The target was a protein from Alphaproteobacteria containing a resolvase/invertase-type recombinase catalytic domain. Its binding site lay along a helix and the neighboring strands and loops, where a nonpolar patch was bordered by charged residues.

Target sequence: MLIGYARVSRGDDQSNTAQARALADAGCKRILKEEASGGRWERPELHRMLDHLRESDTVVVWKLDRLSRSLKDVLTIMERIEATSAGFRSLTEAIDTTTSRPVPEPSGADRAGEAP

Starting design, a 79-residue minibinder: DRRRREAIEIAPRVRSGRGKRLVLDLMPAYVRIFADMRREAKRRLAALGGRSEALAREIEQLRDDAEFAKEVYRVVRAQ

A model of the two together, with the target as the first chain:
């Protein structure tokens, strides 16, 4: 099941709406919302999601910074996802661990550093 | 050395091909995120005339975080 995880902020309705729309458009059947507050990283919804995560699930976020801006935190979350063999997607950064789409071919190789 | 040692401690936890791919995809993205945050923190520090010890520490921490993400990438990729 695609499970969206959204971090929302009071007073940022435009960003909150864009996040929810993107997750719904991606096919998330369930969207968990967490309110960011004052630099605190208490995230009961995230932890509850990770505790019930299964191999058939895929965690979907709109942007990586909606998941975390702390490297140690991200690495811990990734470890928990890997422990269940669940998938992960980030829509803005176009990351999707459920596909086998590395493109090593140099289509557009004349454009240095351009990915297809 | 300390960043390399810490990165080596992460590498054994990433044993599946999916887990390896996840780390290799995420680390470059986080390097960019930390660079953006560092640039903003520098802008805020300049606005305060350089008079914020907290912002100065944040700027250094964000640099260290970006370097750590790069080292994690290198260690995992070498596996």
């Amino acid at each position: 099941m695609l499970i969206g995880y959204a971090r929302v902020s009071r007073g940022d309705d435009q960003s909150n709406t864009a996040q929810a729309r993107a997750l719904a458009d991606a096919g998330c059947k369930r969207i968990l919302k967490e309110e960011a507050s004052g630099g605190r990283w208490e995230r009961p919804e995230l932890h509850r999601m990770l505790d019930h995560l299964r191999e058939s699930d895929t965690v979907v976020v709109w942007k990586l910074d909606r998941l975390s801006r702390s490297l140690k935190d991200v690495l811990t979350i990734m470890e928990r996802i890997e422990a269940t063999s669940a998938g992960f997607r980030s829509l803005t950064e176009a990351i999707d661990t459920t596909t086998s789409r590395p493109v090593p071919e140099p289509s557009g190789a004349d454009r240095a550093g351009e990915a297809p | 050395d300390r960043r390399r040692r810490e990165a080596i401690e992460i590498a054994p936890r990433v044993r599946s091909g999916r887990g390896k791919r996840l780390v290799l995809d995420l680390m470059p993205a986080y390097v960019r995120i930390f660079a953006d945050m560092r640039r903003e923190a520098k802008r805020r520090l300049a606005a305060l005339g350089g008079r914020s010890e907290a912002l100065a520490r944040e700027i250094e921490q964000l640099r260290d975080d970006a370097e750590f993400a790069k080292e994690v990438y290198r260690v995992v990729r070498a596996q």

All structures and outcomes here were computed, so every statement about binding is a prediction, not a measurement.

The binder's second helix lay across target Leu64, Leu71, Val74, Leu75 and Met78, with its first and third helices contributing at the edges. Each step changed the working design, the best found up to that point.

## Step 1: Phe34Asn

Binder Phe34, in the second helix, rested against target Leu71. For Phe34Asn, the model expected binding to fall, and Phe34 stayed. Asparagine made no lasting contact and the binder shifted, probably because a short polar side chain could not cover the leucine.

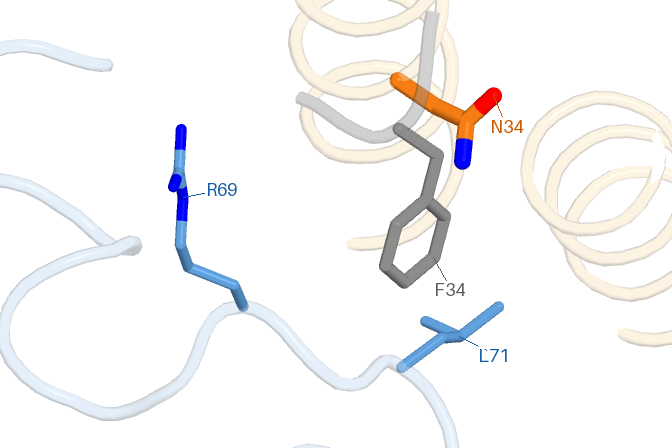
Phe34Asn beside target Arg69 and Leu71, with the old side chain gray, the new one orange and target residues blue. Only one of the repeated predictions is pictured each time, with dashes for its possible hydrogen bonds; some don't hold up in repeat predictions, and the text doesn't count them.

## Step 2: Ala69Pro

Binder Ala69, in the third helix, also touched target Leu71. After Ala69Pro, the binder was predicted to bind more loosely, so alanine was retained. Proline kept the contact, but binder Leu22, Val23 and Phe34 each lost one. Lacking a backbone amide hydrogen, proline may have distorted the helix.

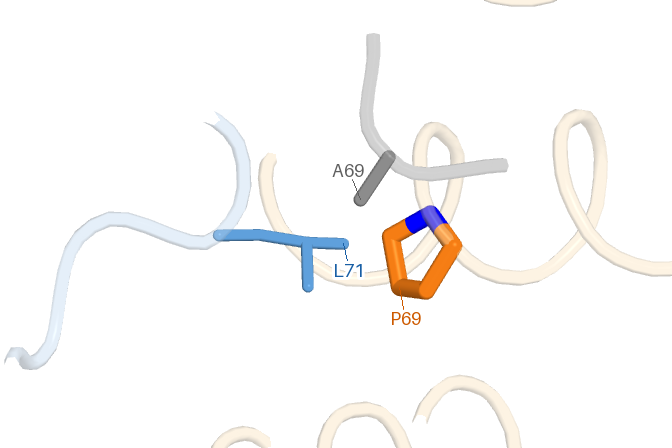
Ala69Pro beside target Leu71.

## Step 3: Arg21Ala and Tyr30Gln

In the second helix, Arg21 hydrogen-bonded to target Asp96 and Thr99. Tyr30 lay against target Leu64 and Val74 and hydrogen-bonded to the backbone of Leu64 and Ser68. The pair yielded a binder predicted to grip far less firmly than the working design, and was dropped. The model could not place it reliably, and either loss could have been responsible.

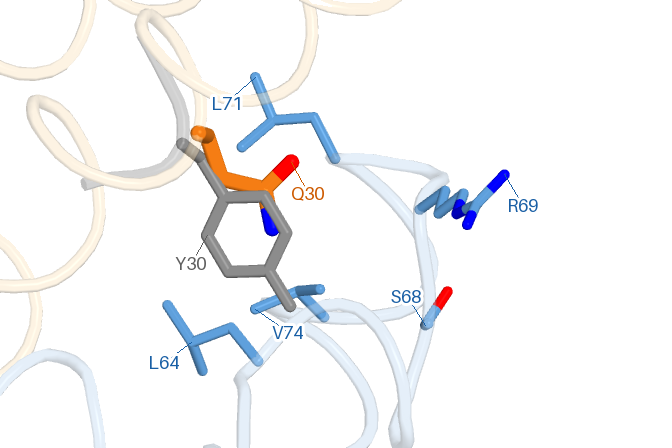
Tyr30Gln among target Leu64, Ser68 and Val74.

## Step 4: Leu22Phe and Tyr30Arg

Binder Leu22 sat against target Met78, Phe88 and Thr97, farther along the helix from Tyr30. For these substitutions, the model expected binding to fall sharply, and neither was kept. No dependable complex emerged. Crowding at 22 or a charge in the nonpolar site at 30 might have been the cause.

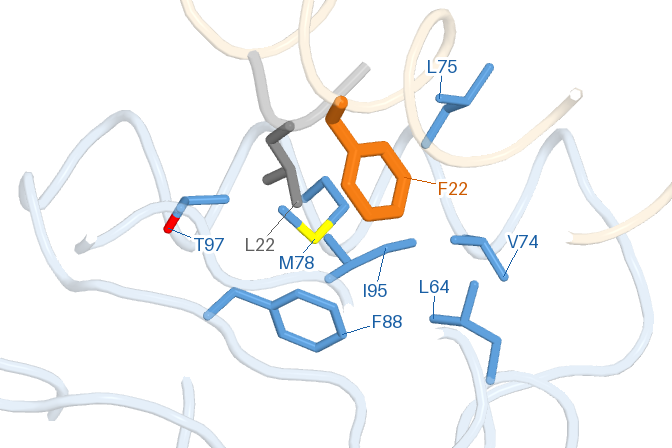
Leu22Phe near target Met78, Phe88 and Thr97.

## Step 5: Val14Ala and Tyr30Arg

Binder Val14, in a loop, only grazed target Glu82, whereas Tyr30 had several partners. After both changed, the binder was predicted to bind much more loosely and was set aside. Its placement was again uncertain. Since valine had contributed little contact, suspicion fell on the loss of tyrosine.

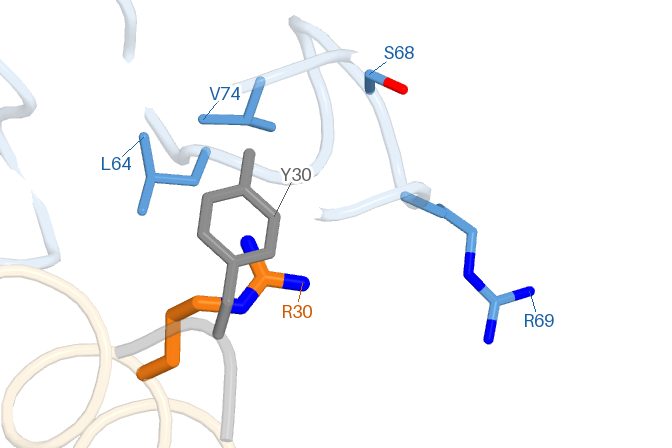
Tyr30Arg near target Leu64, Ser68 and Val74.

## Step 6: Gly19Ser and Phe68Leu

Binder Gly19, early in the second helix, brushed target Glu82, and Phe68, in the third, touched target Leu71 and Leu75. The pair yielded a binder predicted to grip more firmly, which became the working design. Ser19 hydrogen-bonded to Glu82, Leu68 kept only the Leu71 contact, and the binder shifted, losing its Arg13 salt bridge to target Glu79. The new hydrogen bond may have helped, but neither substitution was tried alone.

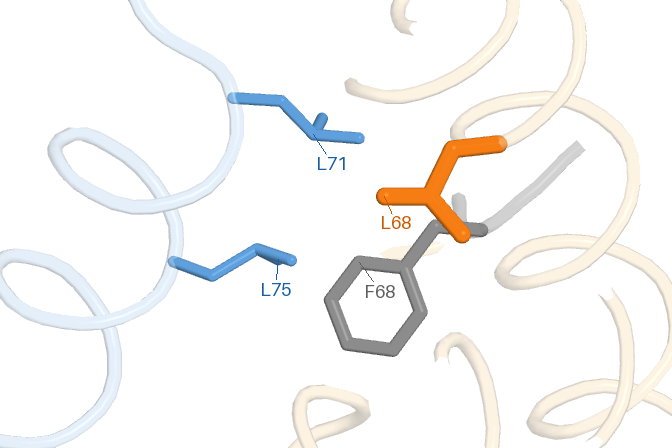
Phe68Leu beside target Leu71 and Leu75.

## Step 7: Pro12Arg

Binder Pro12, in the first helix, now touched target Leu75 and Glu79. For Pro12Arg, the model expected binding to hold, and the working design stood. Arginine found no steady partner, but binder Arg13 regained its salt bridge, perhaps offsetting the loss.

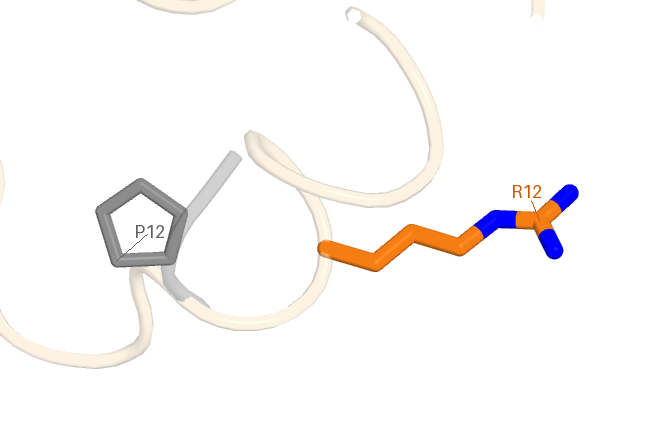
Pro12Arg with the old binder overlaid on the new pose and no target residue near enough to draw.

## Step 8: Ser19Asp and Phe34Leu

Binder Ser19 bonded to target Glu82, and Phe34 covered target Leu71. After these substitutions, the binder was expected to bind more loosely, and both were discarded. Asp19 put a negative charge beside Glu82, while Leu34 only skimmed target Arg69. Repulsion and lost packing were both plausible costs.

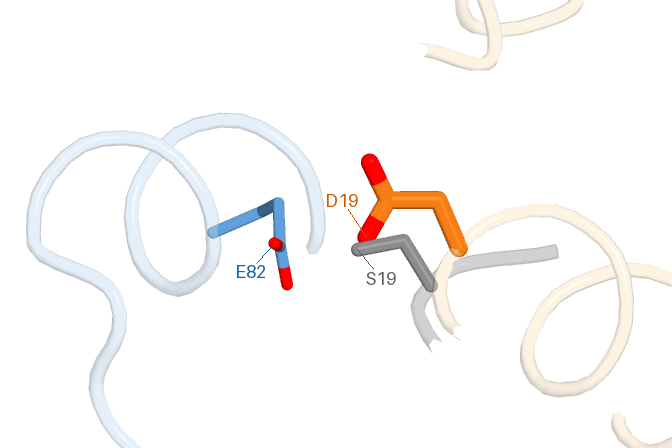
Ser19Asp beside target Glu82.

## Step 9: Tyr30Asp and Leu68Val

Binder Tyr30 still joined target Leu64, Ser68 and Val74, and binder Leu68 touched target Leu71. The pair yielded a binder predicted to grip far less firmly, and was rejected. No trustworthy arrangement was found, though burying an aspartate among nonpolar residues would generally be costly.

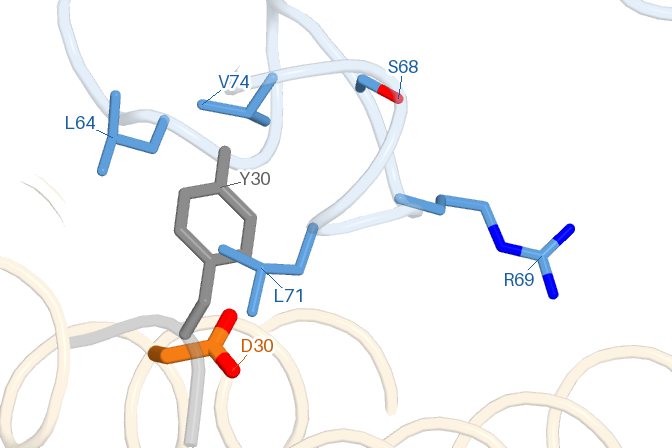
Tyr30Asp among target Leu64, Ser68 and Val74.

## Step 10: Met27Asn and Tyr30Leu

Binder Met27, one turn from Tyr30, lay against target Leu71 and Leu75. For this pair, the model expected binding to fall steeply, so neither was adopted. The binder moved, Asn27 had no stable contact, and Leu30 scarcely reached target Leu64, Leu71 and Val74. Both changes probably left the nonpolar patch poorly covered.

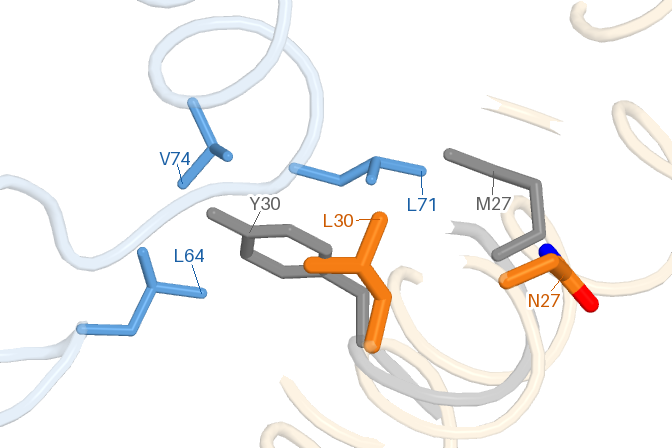
Tyr30Leu and Met27Asn near target Leu64, Leu71 and Val74, with the old binder overlaid on the new pose.

## Step 11: Leu26Gly and Tyr30Phe

Binder Leu26 touched target Leu64 and Met78, next to the site held by Tyr30. After both were replaced, the binder was predicted to bind much more loosely and was abandoned. Phe30 kept nonpolar contacts but had no hydroxyl to bond to the target backbone. Gly26 offered almost no packing and may have weakened the helix, so the hydroxyl's own worth remained unknown.

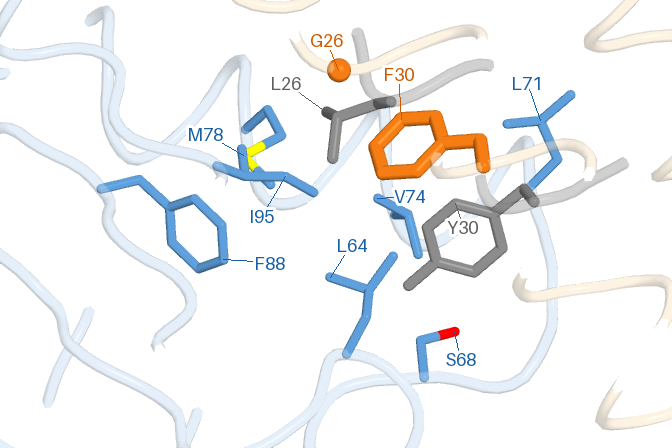
Tyr30Phe and Leu26Gly near target Leu64, Ser68, Val74 and Met78.

## Step 12: Phe34Leu and Asp65Arg

Binder Phe34 rested on target Leu71, which Asp65, in the third helix, touched only lightly. The substitutions yielded a binder predicted to grip far less firmly, and were not kept. Arg65 bonded to the backbone of target Arg69, but Leu34 lost steady contact and binder Tyr30 lost its bond to target Leu64. The gain apparently could not repay the losses.

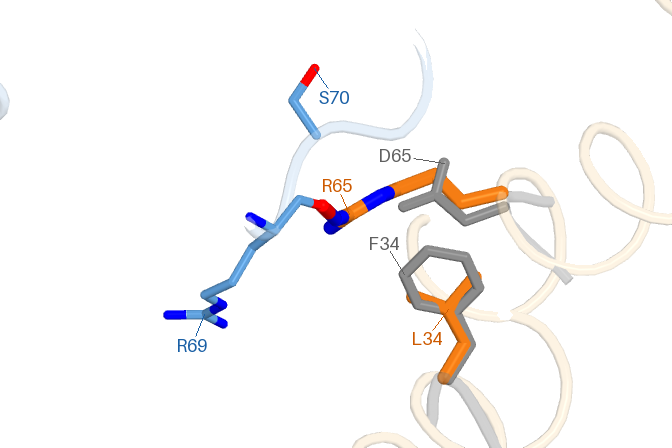
Phe34Leu and Asp65Arg near target Arg69 and Ser70, with the old binder overlaid on the new pose.

## Step 13: Arg18Ile and Leu22Tyr

Early in the second helix, Arg18 grazed target Thr97, and Leu22 met target Met78, Phe88 and Thr97. For this pair, the model expected binding to fall, and the working design stood. The binder shifted, bringing Ile18 against target Leu75, Met78 and Glu79, while Tyr22 retained only Thr97. The ring may have fitted poorly where leucine had sat.

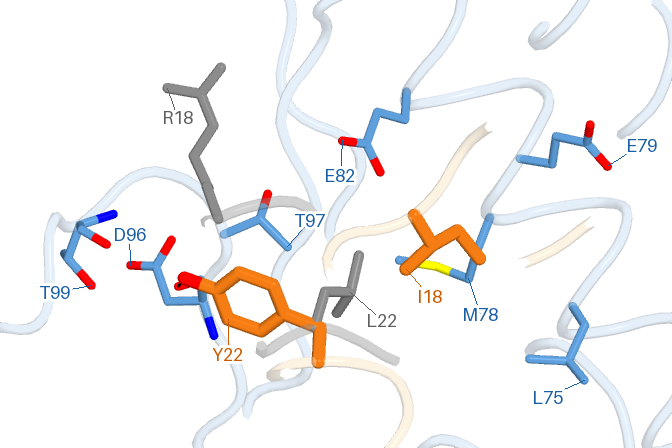
Leu22Tyr and Arg18Ile near target Leu75, Met78, Glu79 and Thr97.

## Step 14: Lys20Ile and Phe34Trp

In the same helix, Lys20 had no regular target partner, and Phe34 contacted target Leu71. After these substitutions, the binder was expected to bind more loosely, so both were dropped. Ile20 made no steady contact either. Trp34 touched target Arg69, Ser70 and Leu71 and bonded to the Arg69 backbone, so the contacts did not explain the decline.

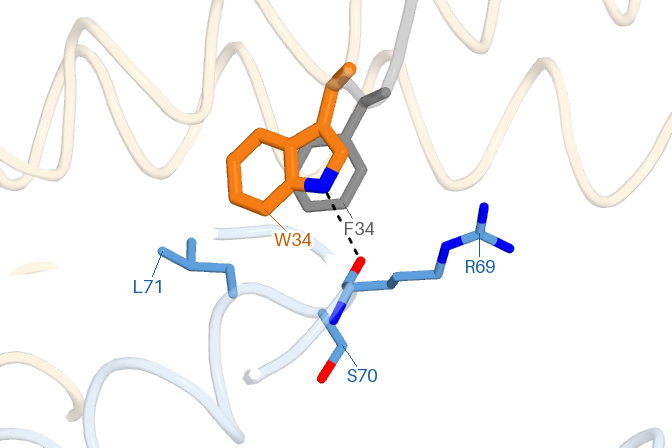
Phe34Trp beside target Arg69, Ser70 and Leu71.

## Step 15: Phe34Tyr

The ring of binder Phe34, against target Leu71, was next given a hydroxyl. Phe34Tyr yielded a binder predicted to grip more firmly, and was carried forward. Tyrosine preserved the packing and hydrogen-bonded to the backbone of target Arg69. Because tryptophan had also formed such a bond, the benefit probably depended on making it with a ring of the original size.

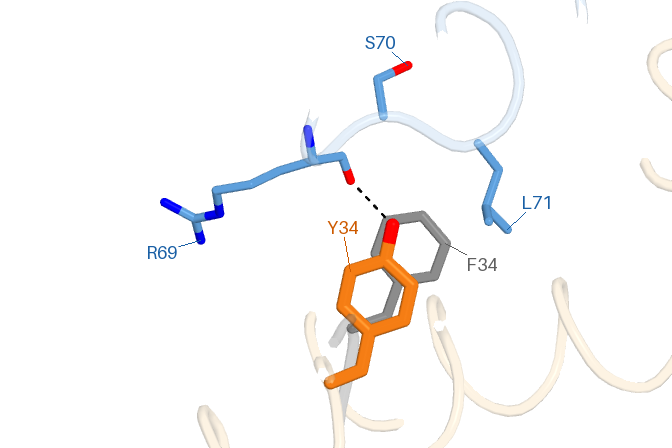
Phe34Tyr beside target Arg69, Ser70 and Leu71.

## Step 16: Leu22Ser and Tyr34Val

Binder Leu22 touched target Met78 and Thr97, while Tyr34 engaged target Arg69 and Leu71. For this pair, the model expected binding to fall sharply, and neither was retained. The binder shifted. Ser22 bonded to target Glu82 but left Met78, and Val34 had no lasting partner. One new polar contact seemed a poor exchange for packing at both ends of the patch.

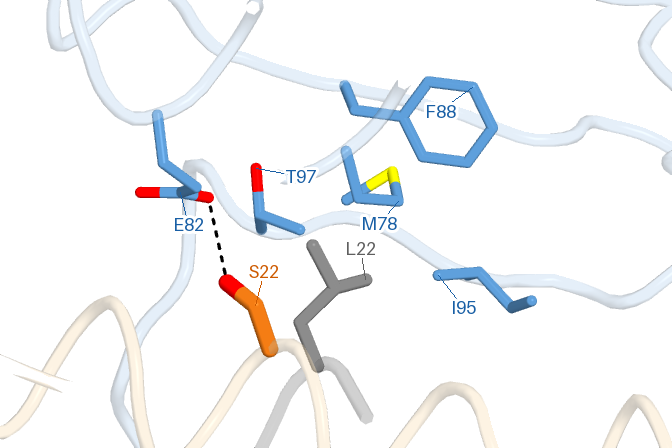
Leu22Ser near target Met78, Glu82 and Thr97.

## Step 17: Arg3Asp and Pro12Arg

In the first helix, Arg3 had no steady target contact, and Pro12 touched target Leu75 and Glu79. After these substitutions, the binder was predicted to bind more tightly, and it became the working design. Binder Asp3, Glu6 and Ala7 all met target Lys72, with Glu6 forming a salt bridge, while Arg12 remained unpartnered. Pro12Arg alone had been neutral in an earlier design, suggesting that the charge reversal at 3 helped the helix approach the lysine.

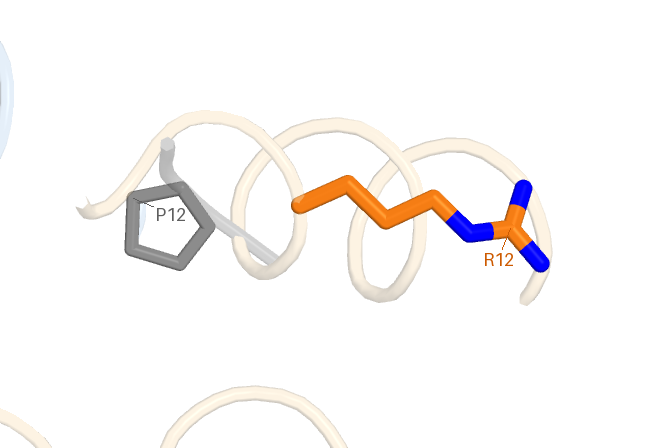
Pro12Arg with the old binder overlaid on the new pose and no target residue within drawing range.

## Step 18: Arg21Leu

Binder Arg21 now bonded to the backbone of target Arg101 and touched Val103. Arg21Leu yielded a binder predicted to grip about as firmly, so arginine stayed. Leucine lay against Arg101 without the hydrogen bond. This loop seemed to accept either kind of contact.

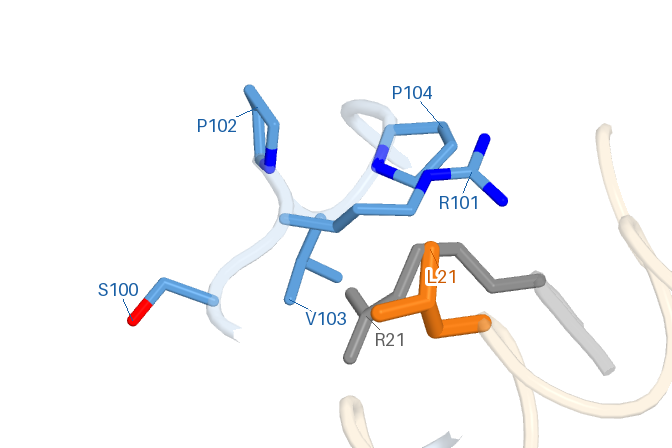
Arg21Leu beside the target loop from Ser100 to Pro104.

## Step 19: Leu26Trp and Tyr34Glu

Binder Leu26 sat against target Leu64 and Met78, and Tyr34 against target Arg69 and Leu71. For this pair, the model expected binding to fall steeply, and it was rejected. Trp26 reached more nonpolar residues, but the binder shifted, Glu34 found no steady partner, and binder Tyr30 lost its bond to target Leu64. Either extra bulk or the missing tyrosine could have been at fault.

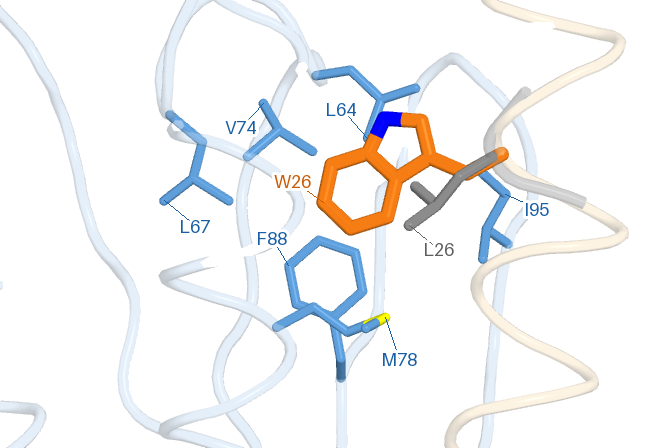
Leu26Trp among target Leu64, Val74, Met78, Phe88 and Ile95.

## What the predictions favored

The best design came from step 17 and carried Arg3Asp, Pro12Arg, Gly19Ser, Phe34Tyr and Phe68Leu. Its interface was modeled with confidence, and it was predicted to bind far better than the start.

Final design: DRDRREAIEIARRVRSGRSKRLVLDLMPAYVRIYADMRREAKRRLAALGGRSEALAREIEQLRDDAELAKEVYRVVRAQ

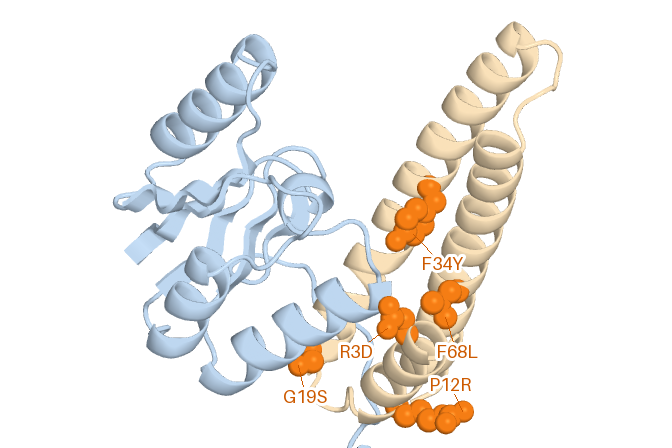
The final complex, with the target pale blue, the binder pale orange and the side chains changed from the start as orange spheres.

The predictions favored a nonpolar face on the binder's second helix, with Leu22, Leu26 and Met27 covering target Met78, Leu64 and Leu71. Beside them, tyrosines at 30 and 34 combined ring packing with hydrogen bonds to the target backbone. The evidence was most direct at 34. Every design lacking Tyr30 fared far worse, although each carried a second substitution.

At the edges, the favored design placed a small hydrogen-bond donor at 19 facing target Glu82 and acidic residues at 3 and 6 facing target Lys72. Positions 12 and 21 were more tolerant. The predictions argued against proline at binder position 69 and, mostly from paired changes, against negative charge beside Glu82, small or charged side chains on the nonpolar face, and bulkier rings at 22, 26 or 34.